The target is the Hypervirulence associated protein TUDOR domain-containing protein from Enterobacterales, possibly just one domain of it.

Target sequence: MTFKLGDEVSWISSASGITKKKIGNVVDVIAPGVSVHKSKFKDDLDASTIPRKEESYVVCVGPRPGSRAKPKYYWPRVSALSLHKDK

Starting minibinder sequence: MREEMEDYIDWLDNVLQNQEELSEKTIKRIERIIEKYKRHFGGKLGKEFEEREREFDEGVKNGDFEKLKDAIDKLFGRILRMLKEEEAKQ

Predicted starting complex, target first:
Amino acid sequence: MTFKLGDEVSWISSASGITKKKIGNVVDVIAPGVSVHKSKFKDDLDASTIPRKEESYVVCVGPRPGSRAKPKYYWPRVSALSLHKDK
Amino acid sequence: MREEMEDYIDWLDNVLQNQEELSEKTIKRIERIIEKYKRHFGGKLGKEFEEREREFDEGVKNGDFEKLKDAIDKLFGRILRMLKEEEAKQ
Repeated sequence: MTFKLGDEVSWISSASGITKKKIGNVVDVIAPGVSVHKSKFKDDLDASTIPRKEESYVVCVGPRPGSRAKPKYYWPRVSALSLHKDK
Repeated sequence: MREEMEDYIDWLDNVLQNQEELSEKTIKRIERIIEKYKRHFGGKLGKEFEEREREFDEGVKNGDFEKLKDAIDKLFGRILRMLKEEEAKQ
């Protein structure tokens, strides 16, 4: 499944036994074989940089309402992404 | 301290999605976090934690990033559980 700039997407990720659903907007599209360091958002990602063999996406997740935290930027595996449906 | 560890786990969640190979900078930060909580808990972390530390060290030595990620995940999880237990006794 492919996405475009501005799409609202969701996925589930886990670290250390904590599983969270993430919801964000696609802010960059990374062509197959292209380093994510070519992205406008490279400094926001702190990504190390083996290119992926498929088209991939940088996703921006805003902070929780009422938080002063900065938005977080992710480079999720495409297989985990879905268009977010309001529920 | 528990809130701080939850922030580290949020950071780890981001790193695991953004870094195919963990950078040297990332590995060093993780080492510092682990050492901080080792000083706090000492031997209370237990032998399973020590085994995950050995797996971490082997992963770094061999460049085995899947092994590294798995070990880190379990080390941080153990630390968080210990912090939650400590907080519950207060």

All structures and outcomes described here were computed, and none has been confirmed by experiment.

The first candidate carried the swap Q19L, and it was a poorer predicted binder than the starting design. Binder Q19, in the loop after helix 1, had hydrogen bonded to the backbone of target D46 while resting against target A47. With leucine there, the binder could not be placed reliably. Leucine's side chain cannot form hydrogen bonds, so the lost polar link was a likely cause. The starting design remained the reference, the best design so far.

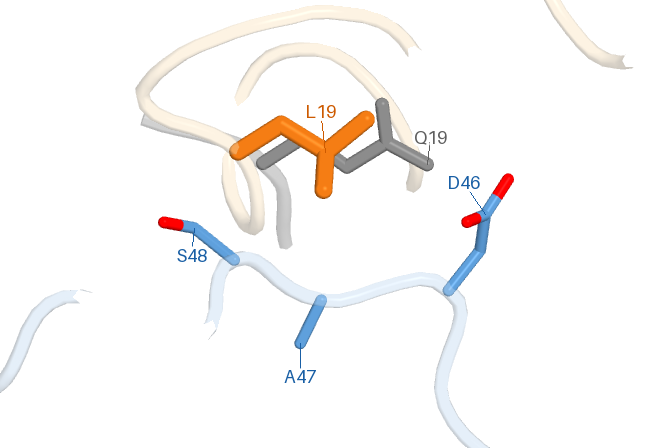
Binder swap Q19L beside target D46, A47 and S48, with the old side chain in gray, the new one in orange and target residues in blue. The close-ups each come from a single predicted structure, whose polar contacts are dashed; the text counts only contacts that most of the models share.

Next came G43E, and the modelled interaction got stronger. This binder loop position made no lasting contact with the target as either glycine or glutamate, so the contacts did not explain the gain. Glutamate restricts a backbone more than glycine and adds negative charge, and either might have helped indirectly. The G43E design became the reference.

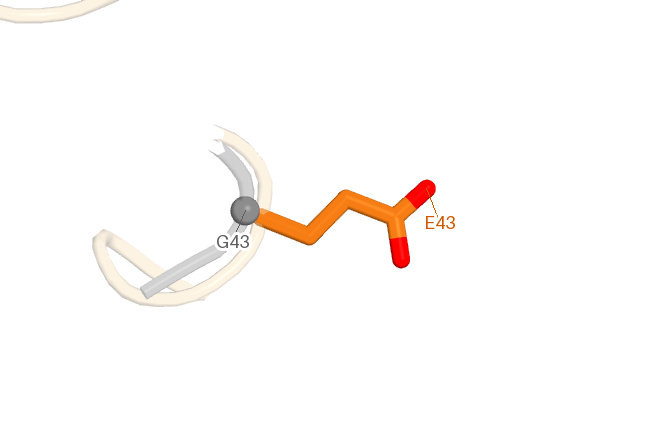
Binder swap G43E, with no target residue near enough to be drawn.

E20Q left the predicted binding about where it was. Binder E20, in the loop after helix 1, had formed salt bridges with target R52 and R77 and a hydrogen bond from its backbone to target S48. Glutamine kept the S48 bond, lay against R52, and hydrogen bonded to both R52 and the backbone of target I50. Elsewhere, binder D73 traded hydrogen bonds to target S16 for simple contact, and binder L80 lost touch with target I18. The new hydrogen bonds may have made up for the missing charge. The swap was not kept.

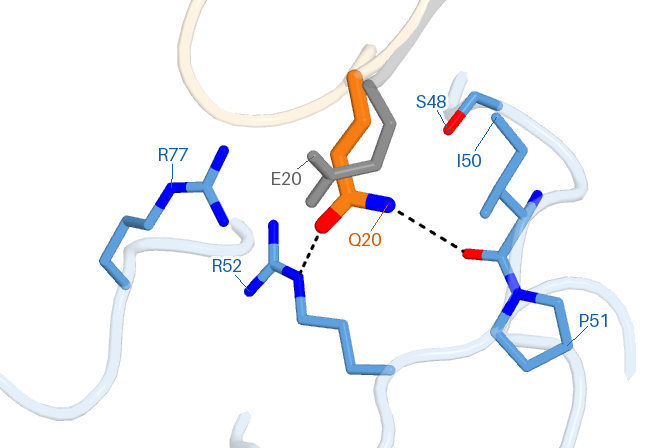
Binder swap E20Q among target S48, I50, P51, R52 and R77.

Q19L was then tried again, now alongside the retained G43E, and it came out far behind in the prediction. Once more, a complex in which the binder's glutamine bonded to the backbone of target D46 gave way to one with no dependable placement. Seeing this in both backgrounds strengthened the inference that the site preferred a hydrogen-bonding side chain.

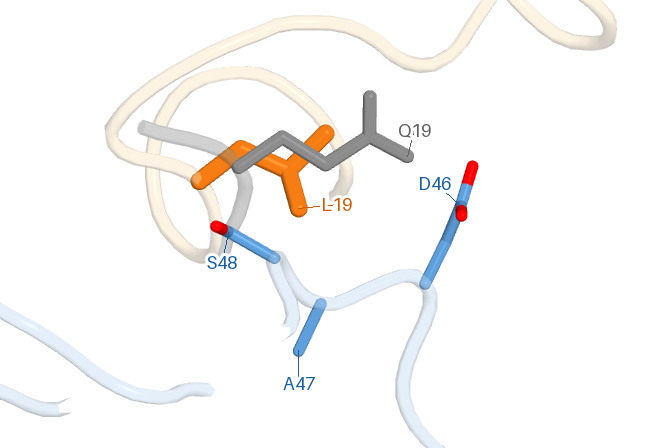
Binder swap Q19L next to target D46, A47 and S48.

The swap N18R was expected to reduce affinity sharply. At the end of binder helix 1, N18 had hydrogen bonded to the backbones of target Y73 and W75, nestled against target A47 and Y74, and made a backbone-to-backbone bond with target S48. The arginine version had no trustworthy docked position. Asparagine's short amide can both donate and accept hydrogen bonds, which suits a nearby stretch of backbone. Arginine's long, charged side chain probably could not reproduce that close fit.

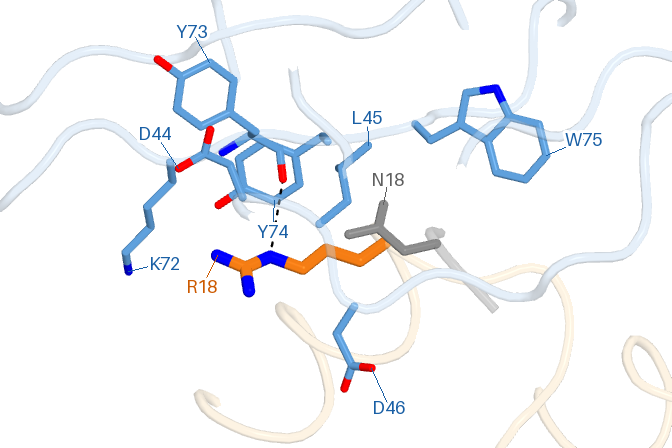
Binder swap N18R, with target D44, L45, D46 and K72 through W75.

With I9L, the modelled interaction became much weaker. Binder I9, on helix 1, had sat against target A15, S16 and I18, whereas the leucine variant did not settle into a reliable complex. The two amino acids have the same size and similar hydrophobicity, but isoleucine branches closer to the backbone. The result suggested that this patch was sensitive to the exact shape of its partner.

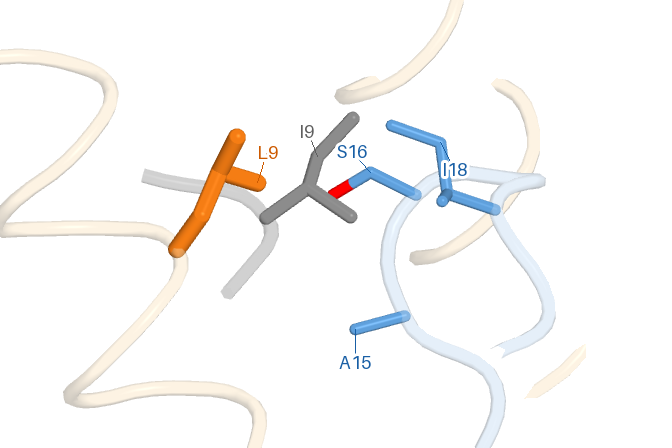
Binder swap I9L facing target A15, S16 and I18.

The following candidate, D73S, was a far poorer predicted binder. From helix 4, binder D73 had held target S16 through hydrogen bonds involving both the side chain and the backbone of that serine. After the swap, the binder's position was uncertain. Serine is polar too, but its single hydroxyl reaches less far than aspartate's carboxylate and probably could not support the same network.

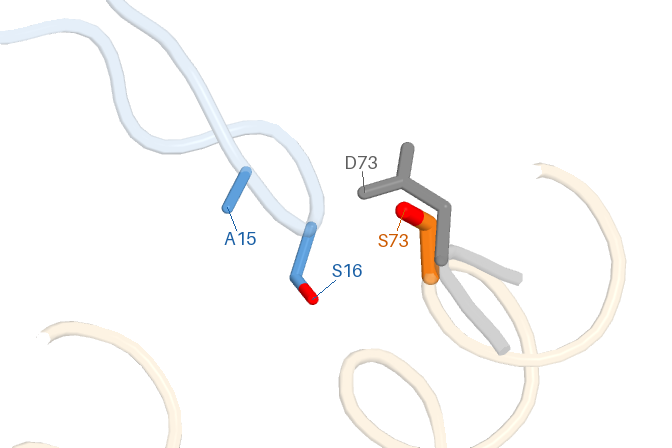
Binder swap D73S near target A15 and S16.

Q17N and Q19M were made together, and the pair was computed to be strongly unfavorable. Binder Q17, on helix 1, had hydrogen bonded to target W11 and S13, leaned on target Y74, and bonded through its backbone to target R52. Binder Q19 had supplied the link to the backbone of target D46. No reliable complex emerged for the double variant. Asparagine keeps the amide but shortens its reach, while methionine, like leucine, gives up the amide altogether. Either swap, or both, could have caused the drop.

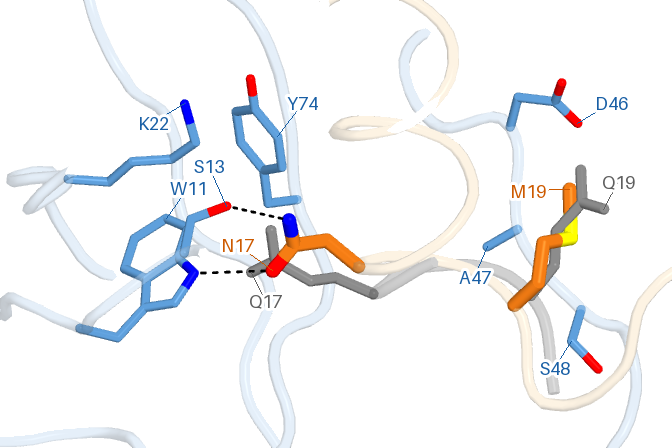
Binder swaps Q17N and Q19M, with target W11, S13, K22, D46, A47, S48 and Y74.

Another pair, E20D with F76I, came out behind in the prediction. Binder D20 preserved the salt bridges to target R52 and R77 and the backbone bond to target S48. On helix 4, binder F76 had only grazed target S16, while isoleucine made firmer contact, and binder D73 gained a hydrogen bond to the backbone of target G17. Helix 1 lost ground, however: binder I9 and L12 came away from target A15, and binder Q17 lost its bond to target S13. Those losses may have outweighed the gains, though this candidate alone could not show which swap was responsible.

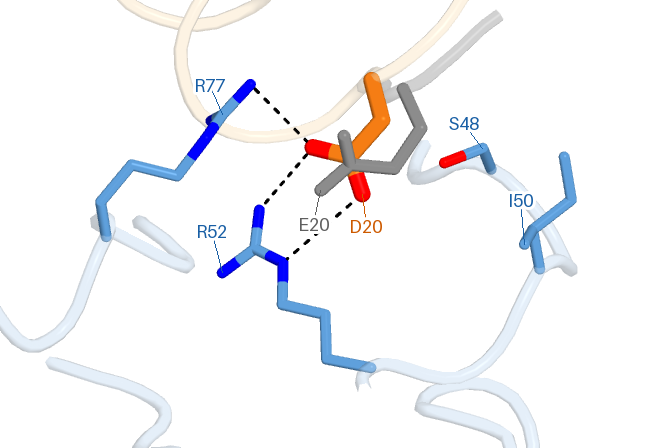
Binder swap E20D with target S48, I50, R52 and R77.

Combining D13L with D73W made the modelled interaction weaker. Binder D13, on helix 1, had formed a hydrogen bond with target S13 and a salt bridge with target K22, and binder D73 had bonded to target S16. The new complex was too uncertain for its contacts to be read. Both swaps put a hydrophobic side chain where a carboxylate had met polar partners, a plausible source of trouble, but their effects could not be separated.

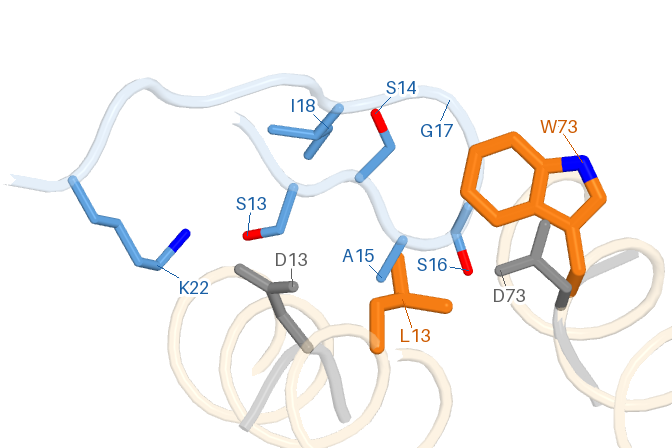
Binder swaps D13L and D73W, laid onto the earlier design's pose, with target S13 through I18 and K22.

E20L was expected to bring a large reduction in affinity. Binder E20 had paired with target R52 and R77, and with leucine in its place no convincing binding arrangement was found. Since neutral glutamine had been tolerated, losing the charge was unlikely to be the whole explanation. More probably, these arginines needed a polar partner able to accept hydrogen bonds.

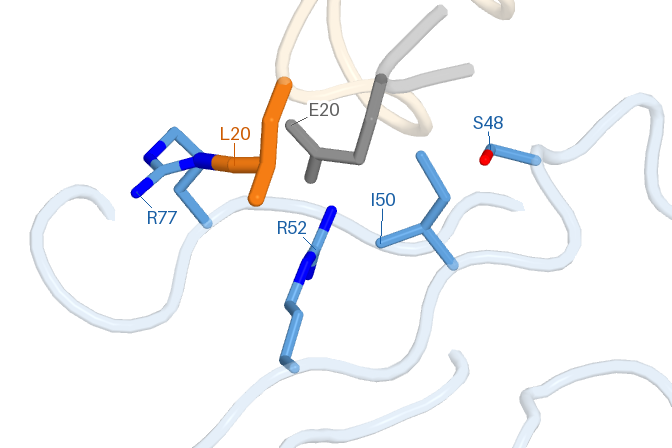
Binder swap E20L facing target S48, I50, R52 and R77.

E20D on its own was computed to be favorable, and it joined G43E in the reference. Aspartate made the same contacts as glutamate, with salt bridges to target R52 and R77 and a backbone bond to target S48, so no new contact accounted for the gain. The shorter, less flexible side chain may have held its carboxylate in place at a lower cost. This result also pointed to F76I, alone or in combination, as the liability in the earlier pair.

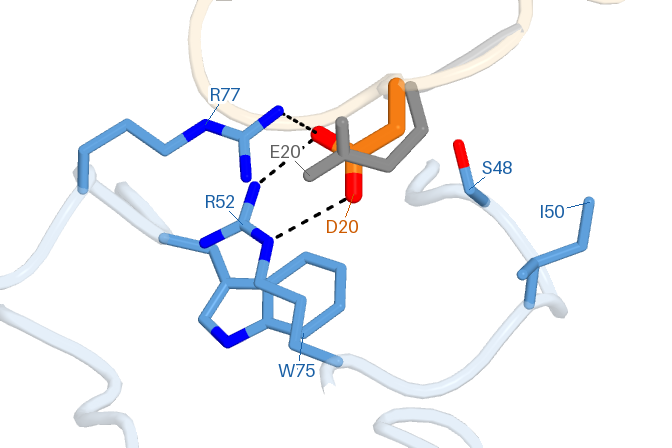
Binder swap E20D beside target S48, I50, R52, W75 and R77.

The candidate with E21R fell far behind in the prediction. This binder loop position lay against target I50 both before and after the swap. Elsewhere, binder N18 lost a hydrogen bond to the backbone of target L45, binder D73 shifted its contact from target A15 to S16, and binder Q19 gained a hydrogen bond to target D46. These modest changes did not readily explain so large a drop, and the swap was discarded.

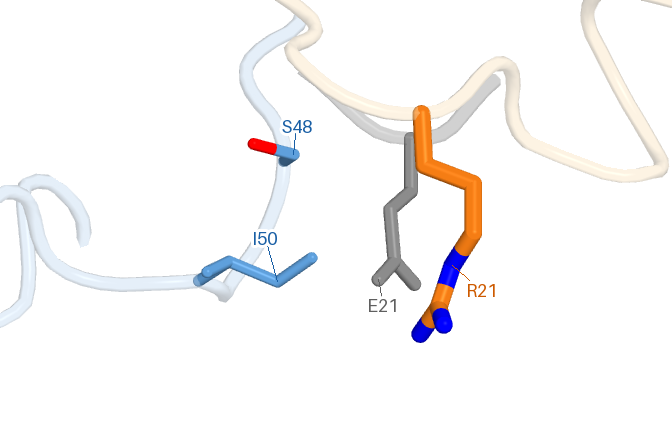
Binder swap E21R next to target S48 and I50.

K89N made essentially no difference to the modelled interaction. Near the end of binder helix 4, neither lysine nor asparagine touched the target consistently, which fitted the neutral outcome. Binder D73 lost its contact with target A15, apparently at little cost. The reference stayed as it was.

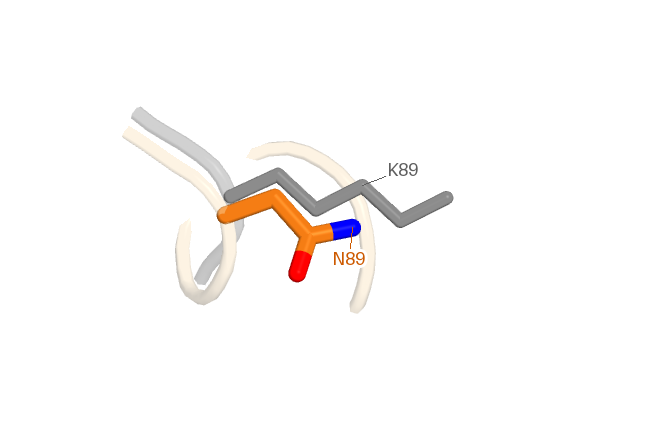
Binder swap K89N, with no target residue close enough to appear.

L16F and I30V, introduced together, were expected to enhance affinity. On helix 1, binder L16 had only brushed target A15, whereas phenylalanine rested properly against it. Binder position 30, on helix 2, had no steady contact with the target in either form. Binder Q19 also gained a hydrogen bond to target D46, while binder D73 lost contact with target A15. A larger ring filling space beside a small alanine was an appealing explanation, but an indirect contribution from I30V could not be excluded. Both swaps entered the reference.

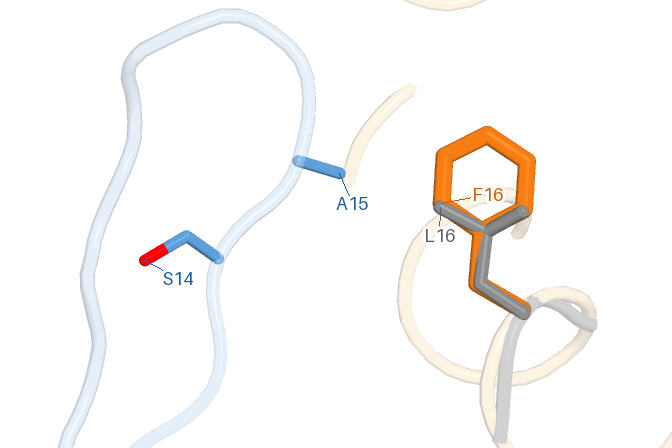
Binder swap L16F beside target S14 and A15.

E21R combined with G77A came out about level with that reference in the prediction. Binder R21 stayed against target I50 and added a hydrogen bond from its backbone to target S48. On helix 4, binder G77 had scarcely reached target S16, and alanine's methyl group made a closer contact. The earlier penalty for E21R did not reappear, perhaps because G77A offset it or because the design now carried L16F and I30V. Neither new swap was kept.

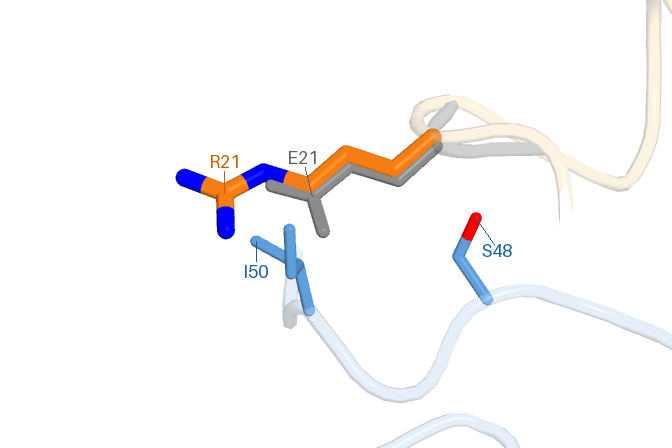
Binder swap E21R with target S48 and I50.

The best design overall therefore carried L16F, E20D, I30V and G43E. It was a far better predicted binder than the start, with a confidently modelled interface.

Final minibinder sequence: MREEMEDYIDWLDNVFQNQDELSEKTIKRVERIIEKYKRHFGEKLGKEFEEREREFDEGVKNGDFEKLKDAIDKLFGRILRMLKEEEAKQ

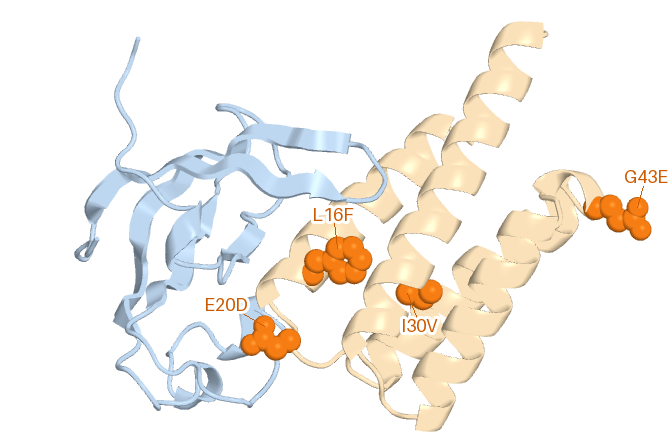
The whole final complex, with the target in pale blue, the binder in pale orange and the side chains that differ from the start as orange spheres.

For this target, the predictions favored an interface carried by binder helix 1 and the loop after it, with support from helix 4. Target A15, S16 and I18 suited closely fitted hydrophobic side chains: binder I9 across that patch, L12 and F16 against A15, and L80 against I18. The rest was largely polar. Binder D10 and D13 paired with target K20 and K22, while the amides of binder N14, Q17, N18 and Q19 bonded to target W11, S13 and exposed backbone around D46 and Y73 to W75. Binder position 20 needed a hydrogen-bond acceptor facing target R52 and R77, with aspartate the best of those tried, and binder D73 was the preferred partner for target S16.

The predictions argued against hydrophobic side chains at binder positions 19 and 20, arginine at 18, serine at 73 and even the conservative leucine at 9. Isoleucine at binder position 76 was suspect, and arginine at 21 brought no net benefit in either setting. The computed gains came from keeping the polar network intact while adjusting side-chain size at the interface and residues away from it.